Improving a Nanobody Against a Fungal Thioredoxin Domain

The surface this nanobody covers has a sheet of strands at its center, with helices and loops around it. It mixes leucines and aromatic rings with charged side chains and backbone groups that can form hydrogen bonds. It belongs to a thioredoxin domain-containing protein from Batrachochytrium dendrobatidis, the chytrid fungus of amphibians.

Target sequence: MVTPGTTIEAGDDLDAILRQAHHIPVIVDFYADWCGPCRILGPVLEKLVSANGKCILVKVNIDEAQEVSSRYQIASLPTVAAFRDGVLVDSFLGSRDPTFIKEFIEKISK

Starting nanobody: QVQLQESGGGLVQPGGSLRLSCTASESISSFLSVGWYRQISGKERELVARINNLGHSIDYSDSVKGRFTITRDNTKNTVYLQMNSLKRGDTAVYYCNARVTRGGDQYNIWGQGTQVTVSS

This is the structural model for those sequences.
């Protein structure tokens, strides 16, 4: 069940979530617990997605979802990718300031 | 129906160079990856070089490192493979490949292949 503005933790079920999110943009945050910048980025993403209310944040811990992380060829952290109707539409690497993230979310949500 | 169109194959002497091109019918920045595989006669298709869009990285097989360079031009939806210092063992059909995601499923899209022959 996908609800705009919410955050979901996902693993090997990421592709199923992308299939279920008809017309709702999905922002995926690939992270790891040992990744310092990921710990800064995650809460900011969650807050801004909730405030925006038009897309879903899916968080994927690469250590707990190794098959999915390998298939998406995640090579550095954090990696943030946006999908619409199952198609990649934009991405960025690394932690970014809240203004950048807000603009990213707004662009994806249009 | 994503289409990939290859060009640039041909006959070349050992030590020579060729540049392969692959033009996509859609934006290559929307693919998960785009690159080149080859099939040497009697062998399975193998990776040559690949650009990974999410990881922002490039993979090369060990056999081509330092000799081949993959690049892209997003404005032309084109991926290039510059092949230098060619050896007879590089003789193969070279295929453009794109890995795409559609509706949460991942697919491989292949070009028709272009023959590269390295012979004296």
């Amino acid at each position: 069940m996908v609800t705009p503005g919410t955050t979901i933790e996902a693993g090997d079920d990421l592709d199923a979530i992308l299939r279920q999110a008809h017309h709702i943009p999905v922002i995926v945050d690939f992270y790891a617990d040992w990744c310092g910048p990921c710990r800064i980025l995650g809460p900011v993403l969650e807050k801004l997605v909730s405030a925006n209310g038009k897309c879903i944040l899916v968080k994927v811990n690469i250590d707990e979802a190794q098959e999915v992380s390998s298939r998406y060829q995640i090579a550095s952290l954090p990696t943030v990718a946006a999908f619409r109707d199952g198609v990649l539409v934009d991405s960025f690497l690394g932690s970014r300031d809240p203004t950048f993230i807000k603009e990213f979310i707004e662009k994806i949500s249009k | 129906q994503v289409q990939l169109q290859e060009s640039g194959g041909g006959l070349v002497q050992p030590g020579g160079s060729l540049r392969l091109s692959c033009t996509a019918s859609e934006s290559i920045s929307s693919f998960l990856s785009v690159g080149w595989y080859r099939q040497i006669s009697g062998k399975e298709r193998e990776l040559v070089a690949r650009i990974n869009n999410l990881g922002h990285s490039i993979d090369y097989s060990d056999s081509v490192k330092g000799r081949f360079t993959i690049t892209r031009d997003n404005t032309k939806n084109t991926v290039y493979l510059q092949m230098n210092s060619l050896k007879r063992g590089d003789t193969a059909v070279y295929y453009c490949n794109a890995r795409v995601t559609r509706g949460g499923d991942q697919y491989n899209i292949w070009g028709q292949g272009t023959q590269v022959t390295v012979s004296s």

Every structure and outcome here is computed, and no binding has been measured. Residues are numbered sequentially along each chain, without an antibody numbering scheme.

The nanobody starts with contacts from all three binding loops. In CDR1, L32 rests against target Y72. In CDR2, L54 lies on target Y72, A81 and L88, and H56 on target L93. In CDR3, T101 meets target F83 and hydrogen-bonds to the backbone of target G86, while D105 forms a salt bridge with target R19. Each variant is built from the current lead, the best design so far, and compared with it.

Variant 1. The replacement G103W is in CDR3, where the glycine only grazes target R19, D85 and G86. Predicted affinity rises, and this variant becomes the current lead. The tryptophan lies against target R19, H22, D85 and G86, and its backbone hydrogen-bonds to R19 and to the backbone of G86. A broad ring probably covers surface that glycine left bare, and it suits arginine and histidine, whose flat groups stack well with aromatics.

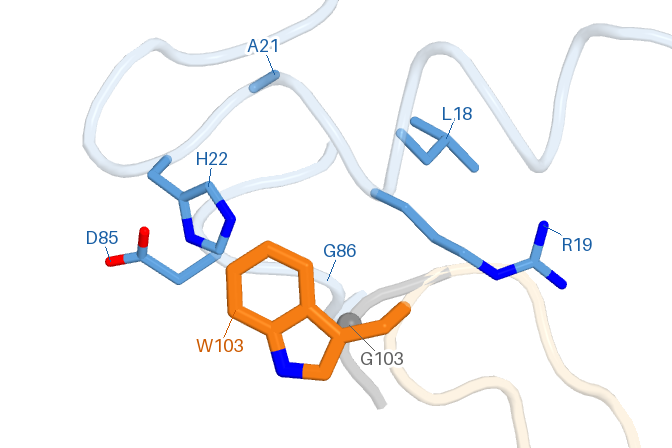
G103W beside target R19, H22, D85 and G86, with the old side chain in gray, the new one in orange and target residues in blue. The close-ups each come from a single predicted structure, whose polar contacts are dashed; only those that persist from model to model count as bonds in the text.

Variant 2. S29Y enlarges a CDR1 serine that has only faint contact with target L88. Predicted affinity is essentially unchanged, so the lead stays. The tyrosine makes no more contact than the serine did, suggesting that extra bulk is of little use where it finds no surface to cover.

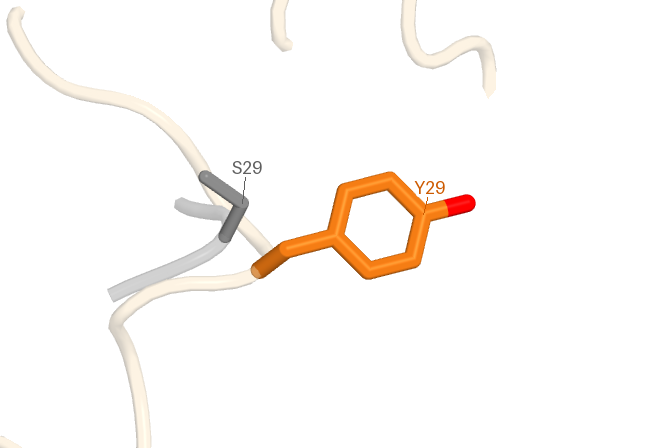
S29Y, with no target residue near enough to be drawn.

Variant 3. S29T adds a methyl group to the same serine on the fringe of target L88. The variant is level with the lead by the score and is set aside. Threonine also just brushes L88, so its branched shape appears to add nothing.

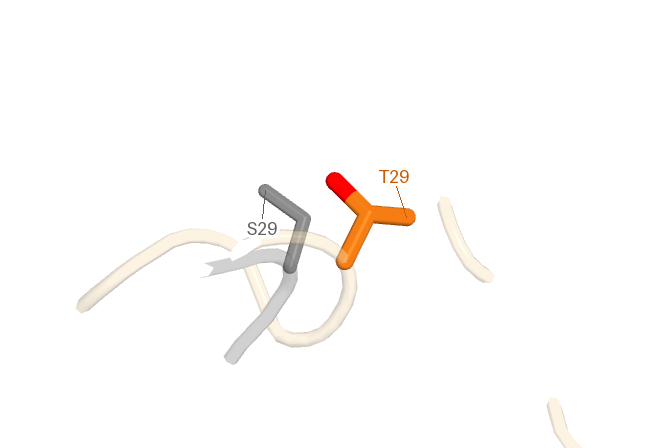
Close-up of S29T, with the target too distant to appear.

Variant 4. W103H puts a smaller ring in place of the tryptophan lying on target R19, H22, D85 and G86. This is expected to hurt, and tryptophan stays. Histidine only skims R19, D85 and G86, and both backbone hydrogen bonds at this position disappear, although the nanobody's T101 regains its bond to target G86. Being aromatic is evidently not enough, and the ring's size probably matters.

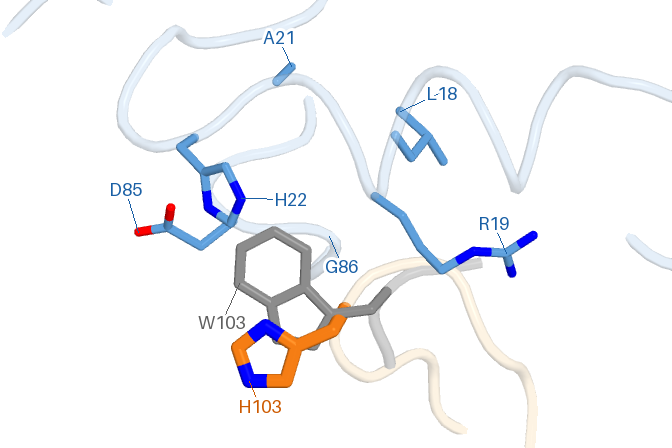
W103H among target R19, H22, D85 and G86.

Variant 5. W103D swaps that tryptophan, with its contacts from target R19 to G86, for a short acid. Predicted affinity falls sharply, and the variant is dropped. The model can no longer place the nanobody reliably, so there are no new contacts to read. Aspartate might pair with target R19, but it gives up the ring's surface and may be repelled by target D85.

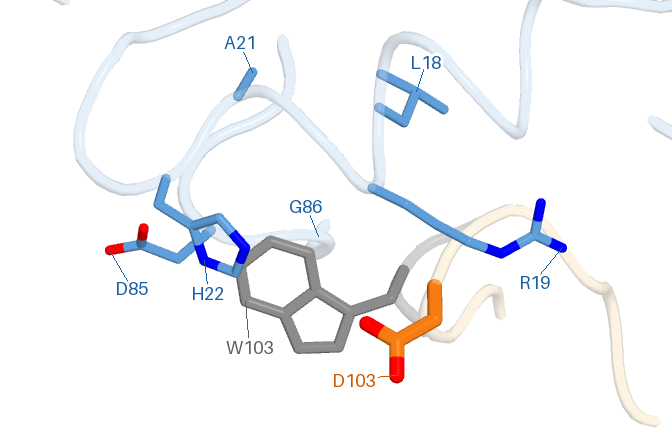
W103D overlaid on the earlier design's pose, near target R19, H22, D85 and G86.

Variant 6. D105S removes the CDR3 charge that pairs with target R19. It is expected neither to help nor to hurt, and the lead keeps its aspartate. Serine hardly reaches R19, and the nanobody's W103 loses its backbone bond to that arginine, but its Q106 gains hydrogen bonds to target R71 and Y72. These may offset the losses, or the salt bridge may be worth little, as is common for pairs exposed to water.

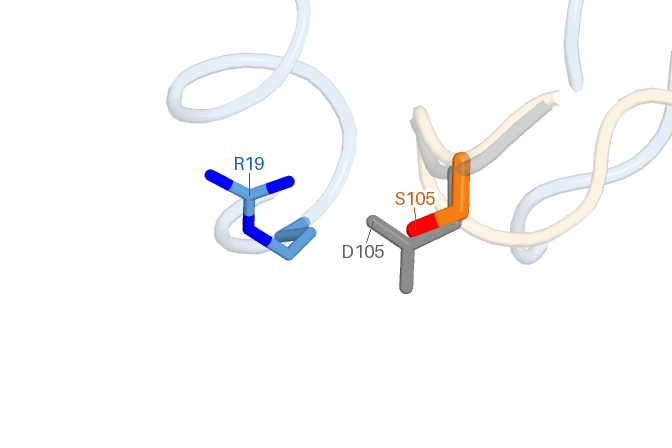
D105S next to target R19.

Variant 7. F31V shrinks a CDR1 phenylalanine that scarcely meets target L88. Predicted affinity holds steady, and the lead is unchanged. Valine keeps the same marginal contact, so the ring seems to contribute little directly.

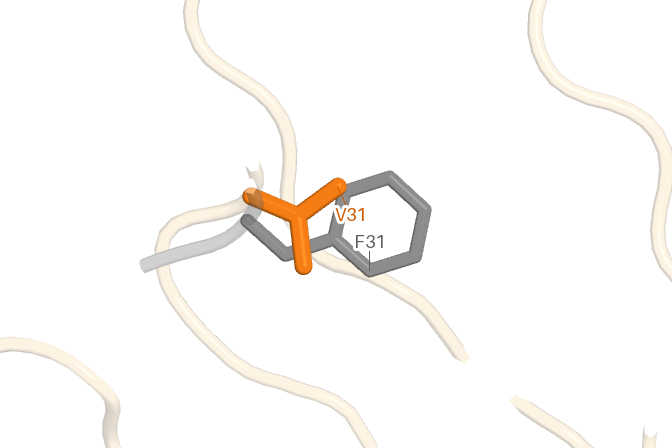
F31V, shown without target residues because none is close enough.

Variant 8. G55M adds a side chain in CDR2, where glycine lightly touches target T79 and L93. The variant is superior by the score and takes over as the current lead. Methionine settles against target I74, A75, S76 and L93. The nanobody's L54 trades target L88 for T79 and gains a backbone hydrogen bond to target S91, while its R102 meets target V87. A flexible, nonpolar chain probably fills vacant space on this largely hydrophobic patch, and the neighboring adjustments may contribute.

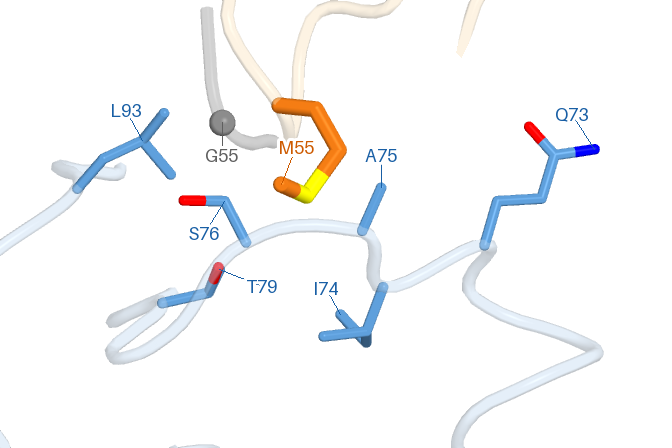
G55M with target I74, A75, S76, T79 and L93.

Variant 9. N53G and L54P change adjacent CDR2 residues. Both hydrogen-bond through their backbones to target S91, and the leucine also lies on target Y72, T79 and A81. The pair is expected to hurt badly and is discarded. No dependable binding arrangement emerges. Glycine loosens a backbone, while proline restricts it and lacks both an amide hydrogen and leucine's reach. Either could disturb the loop, and their effects cannot be separated here.

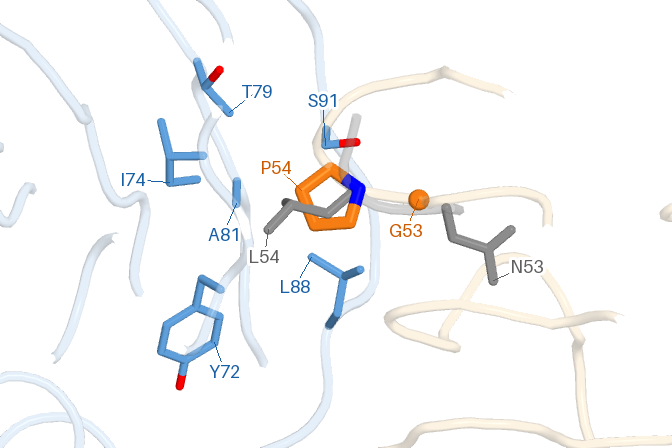
L54P and N53G in a close-up with target Y72, T79, A81, L88 and S91.

Variant 10. L54Y changes only the leucine seated on target Y72, T79 and A81. Predicted affinity falls steeply, so leucine remains. Again the complex cannot be modelled with confidence. A likely explanation is that this site fits a compact, branched hydrocarbon and cannot accommodate a long, rigid ring with a polar tip.

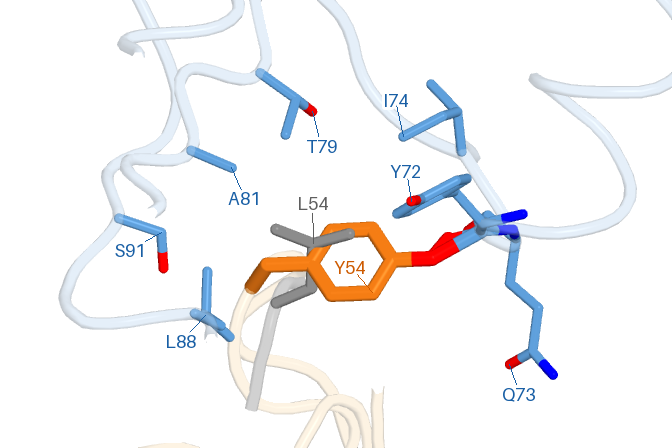
L54Y surrounded by target Y72, T79, A81 and L88.

Variant 11. S29N places an amide on the CDR1 position that skirts target L88. By the score it ties with the lead, which is retained. Asparagine stays as detached as serine. With tyrosine and threonine also neutral, this position appears to lie outside the working interface.

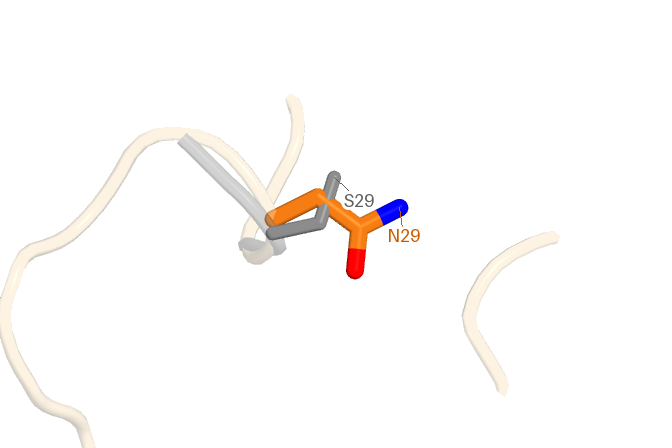
The replacement S29N, with no target residue within drawing range.

Variant 12. F31W enlarges the phenylalanine that sits at the edge of target L88. The result is far inferior by the score and is not kept. Tryptophan still only grazes L88, but the nanobody's N53 loses its backbone bond to target S91, and its W103 no longer rests on target R19. The contacts at position 31 do not explain so large a loss. Since valine was tolerated, the bigger ring may crowd the nanobody's own loops.

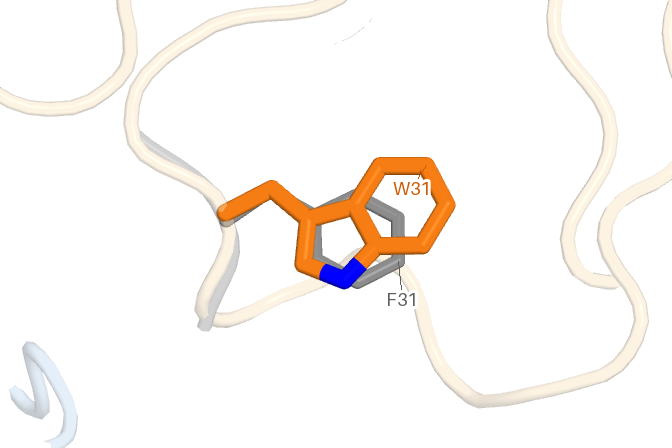
Close-up of F31W, with no target residue near enough to show.

Variant 13. S33N changes a CDR1 serine with no consistent target contact, and R102K changes the CDR3 arginine resting on target V87. Together they are expected to help, and both enter the new current lead. N33 hydrogen-bonds to target Q73, while K102 leaves V87 and merely brushes target G86. The nanobody's N53 and L54 lose their backbone bonds to target S91, which thus seem dispensable. Pairing two amides is a plausible source of the gain, but neither replacement is tested alone.

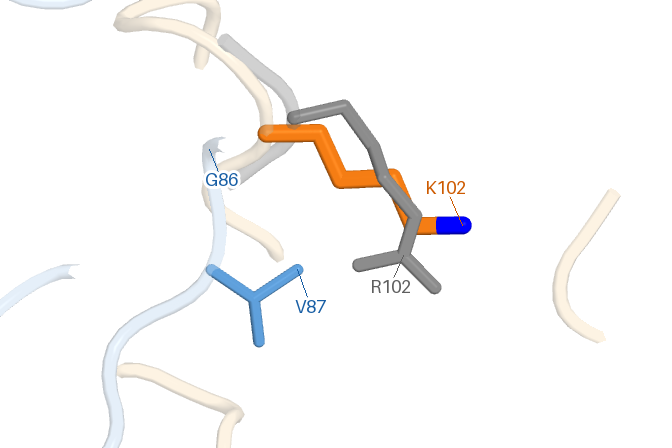
R102K near target G86 and V87.

Variant 14. H56L and Q106R replace two polar residues. In CDR2, H56 hydrogen-bonds to target S91, including its backbone, and lies on target L93. In CDR3, Q106 rests on target R71 and bonds to its backbone. Predicted affinity falls a long way, and the lead stands. L56 hardly touches L93, and R106 stays against R71 without the hydrogen bond. New contacts from the nanobody's L32, T101 and K102 to target Q73, Y72 and V87, respectively, do not compensate. Lost hydrogen bonds or repulsion between the arginines could be responsible, so neither replacement can be singled out.

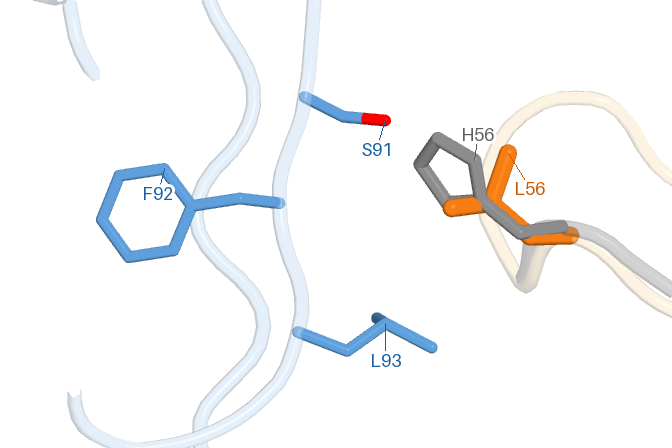
H56L alongside target S91, F92 and L93.

Variant 15. M55Q makes polar the side chain now lying on target I74, A75, T79 and L93, and W103G removes the ring covering target R19, H22, D85 and G86. This combination is inferior by the score and is not carried forward. Q55 keeps I74 and A75 and hydrogen-bonds to T79 and the backbones of target A75 and S76. G103 makes only glancing contact, and the nanobody's L54 slips from target T79 and A81 toward L88. Variant 1 suggests that losing tryptophan is costly, so glutamine's own effect remains unknown.

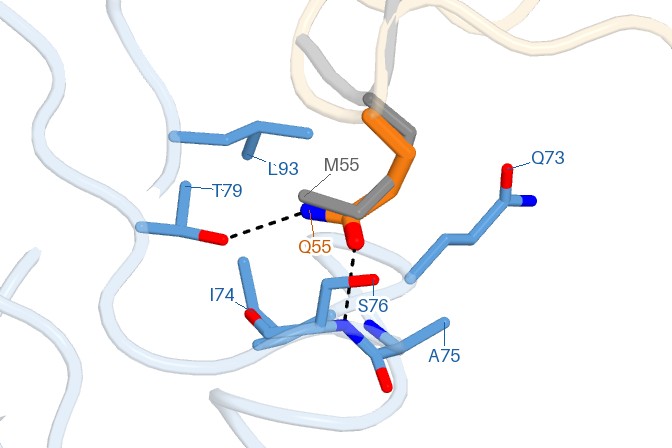
M55Q with target I74, A75, S76, T79 and L93.

Variant 16. S30R lengthens a CDR1 serine that lies just within reach of target V87 and L88. It is expected to hurt, so serine stays. The arginine rests on V87 and the nanobody's M55 reaches target S76, but its L54 again leaves target T79 and A81 for L88. A new contact at the rim may come at the cost of a better fit in the center.

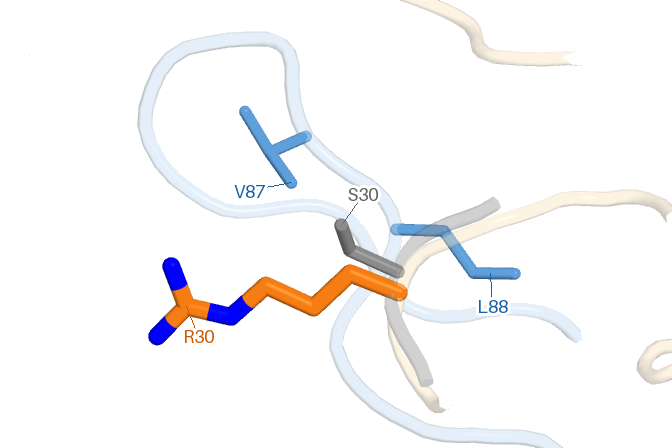
S30R beside target V87 and L88.

Variant 17. L54N gives a polar side chain to the position seated on target Y72, T79 and A81. With it comes G104S, at a CDR3 glycine loosely bordering target D15, L18, R19, R71 and Y72. Predicted affinity falls heavily, and neither replacement is kept. The prediction yields no trustworthy placement. An amide may be poorly suited to leucine's largely nonpolar site, or serine may crowd the space glycine occupies, and this variant cannot distinguish the two.

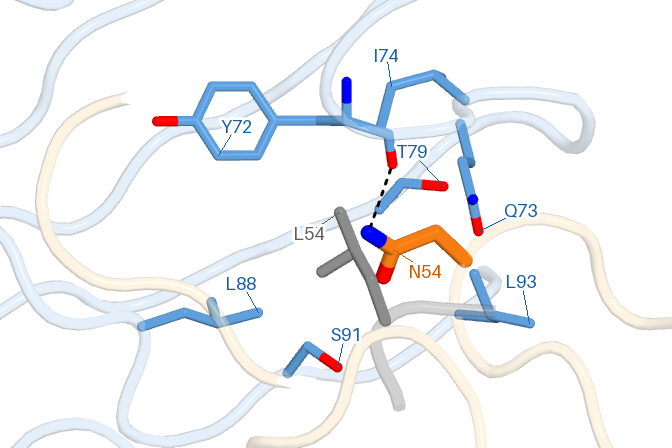
L54N amid target Y72, I74, T79 and L88.

The best design overall is variant 13, which carries S33N, G55M, R102K and G103W. It is far superior to the starting nanobody by the score, and its interface is predicted with confidence.

Final nanobody: QVQLQESGGGLVQPGGSLRLSCTASESISSFLNVGWYRQISGKERELVARINNLMHSIDYSDSVKGRFTITRDNTKNTVYLQMNSLKRGDTAVYYCNARVTKWGDQYNIWGQGTQVTVSS

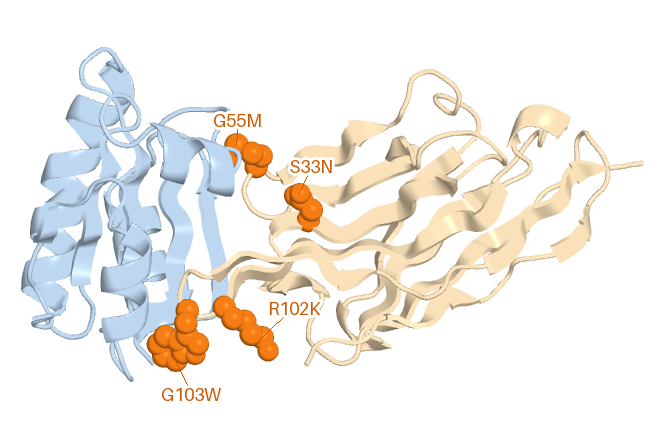
The whole final complex, with the target in pale blue, the nanobody in pale orange and side chains that differ from the start as orange spheres.

For this target, the predictions favor a hydrophobic center with well-fitted side chains on either side. Nanobody position 54 is best left as leucine on target Y72, T79 and A81, with L32 also covering Y72. Position 55 benefits from a long, flexible side chain such as methionine across target I74, A75 and L93. Position 103 favors tryptophan's broad ring against target R19, H22, D85 and G86.

Around these, the favored design has hydrogen bonds from nanobody N33 and N52 to target Q73, from H56 to target S91, and from Q106 to the backbone of target R71, although their individual worth is untested. The salt bridge from nanobody D105 to target R19 appears optional, and position 29 tolerates every residue tried. The predictions argue against a smaller or acidic residue at nanobody position 103, tyrosine at 54, tryptophan at 31 and arginine at 30. More generally, they discourage added contacts that pull the central leucine out of its seat.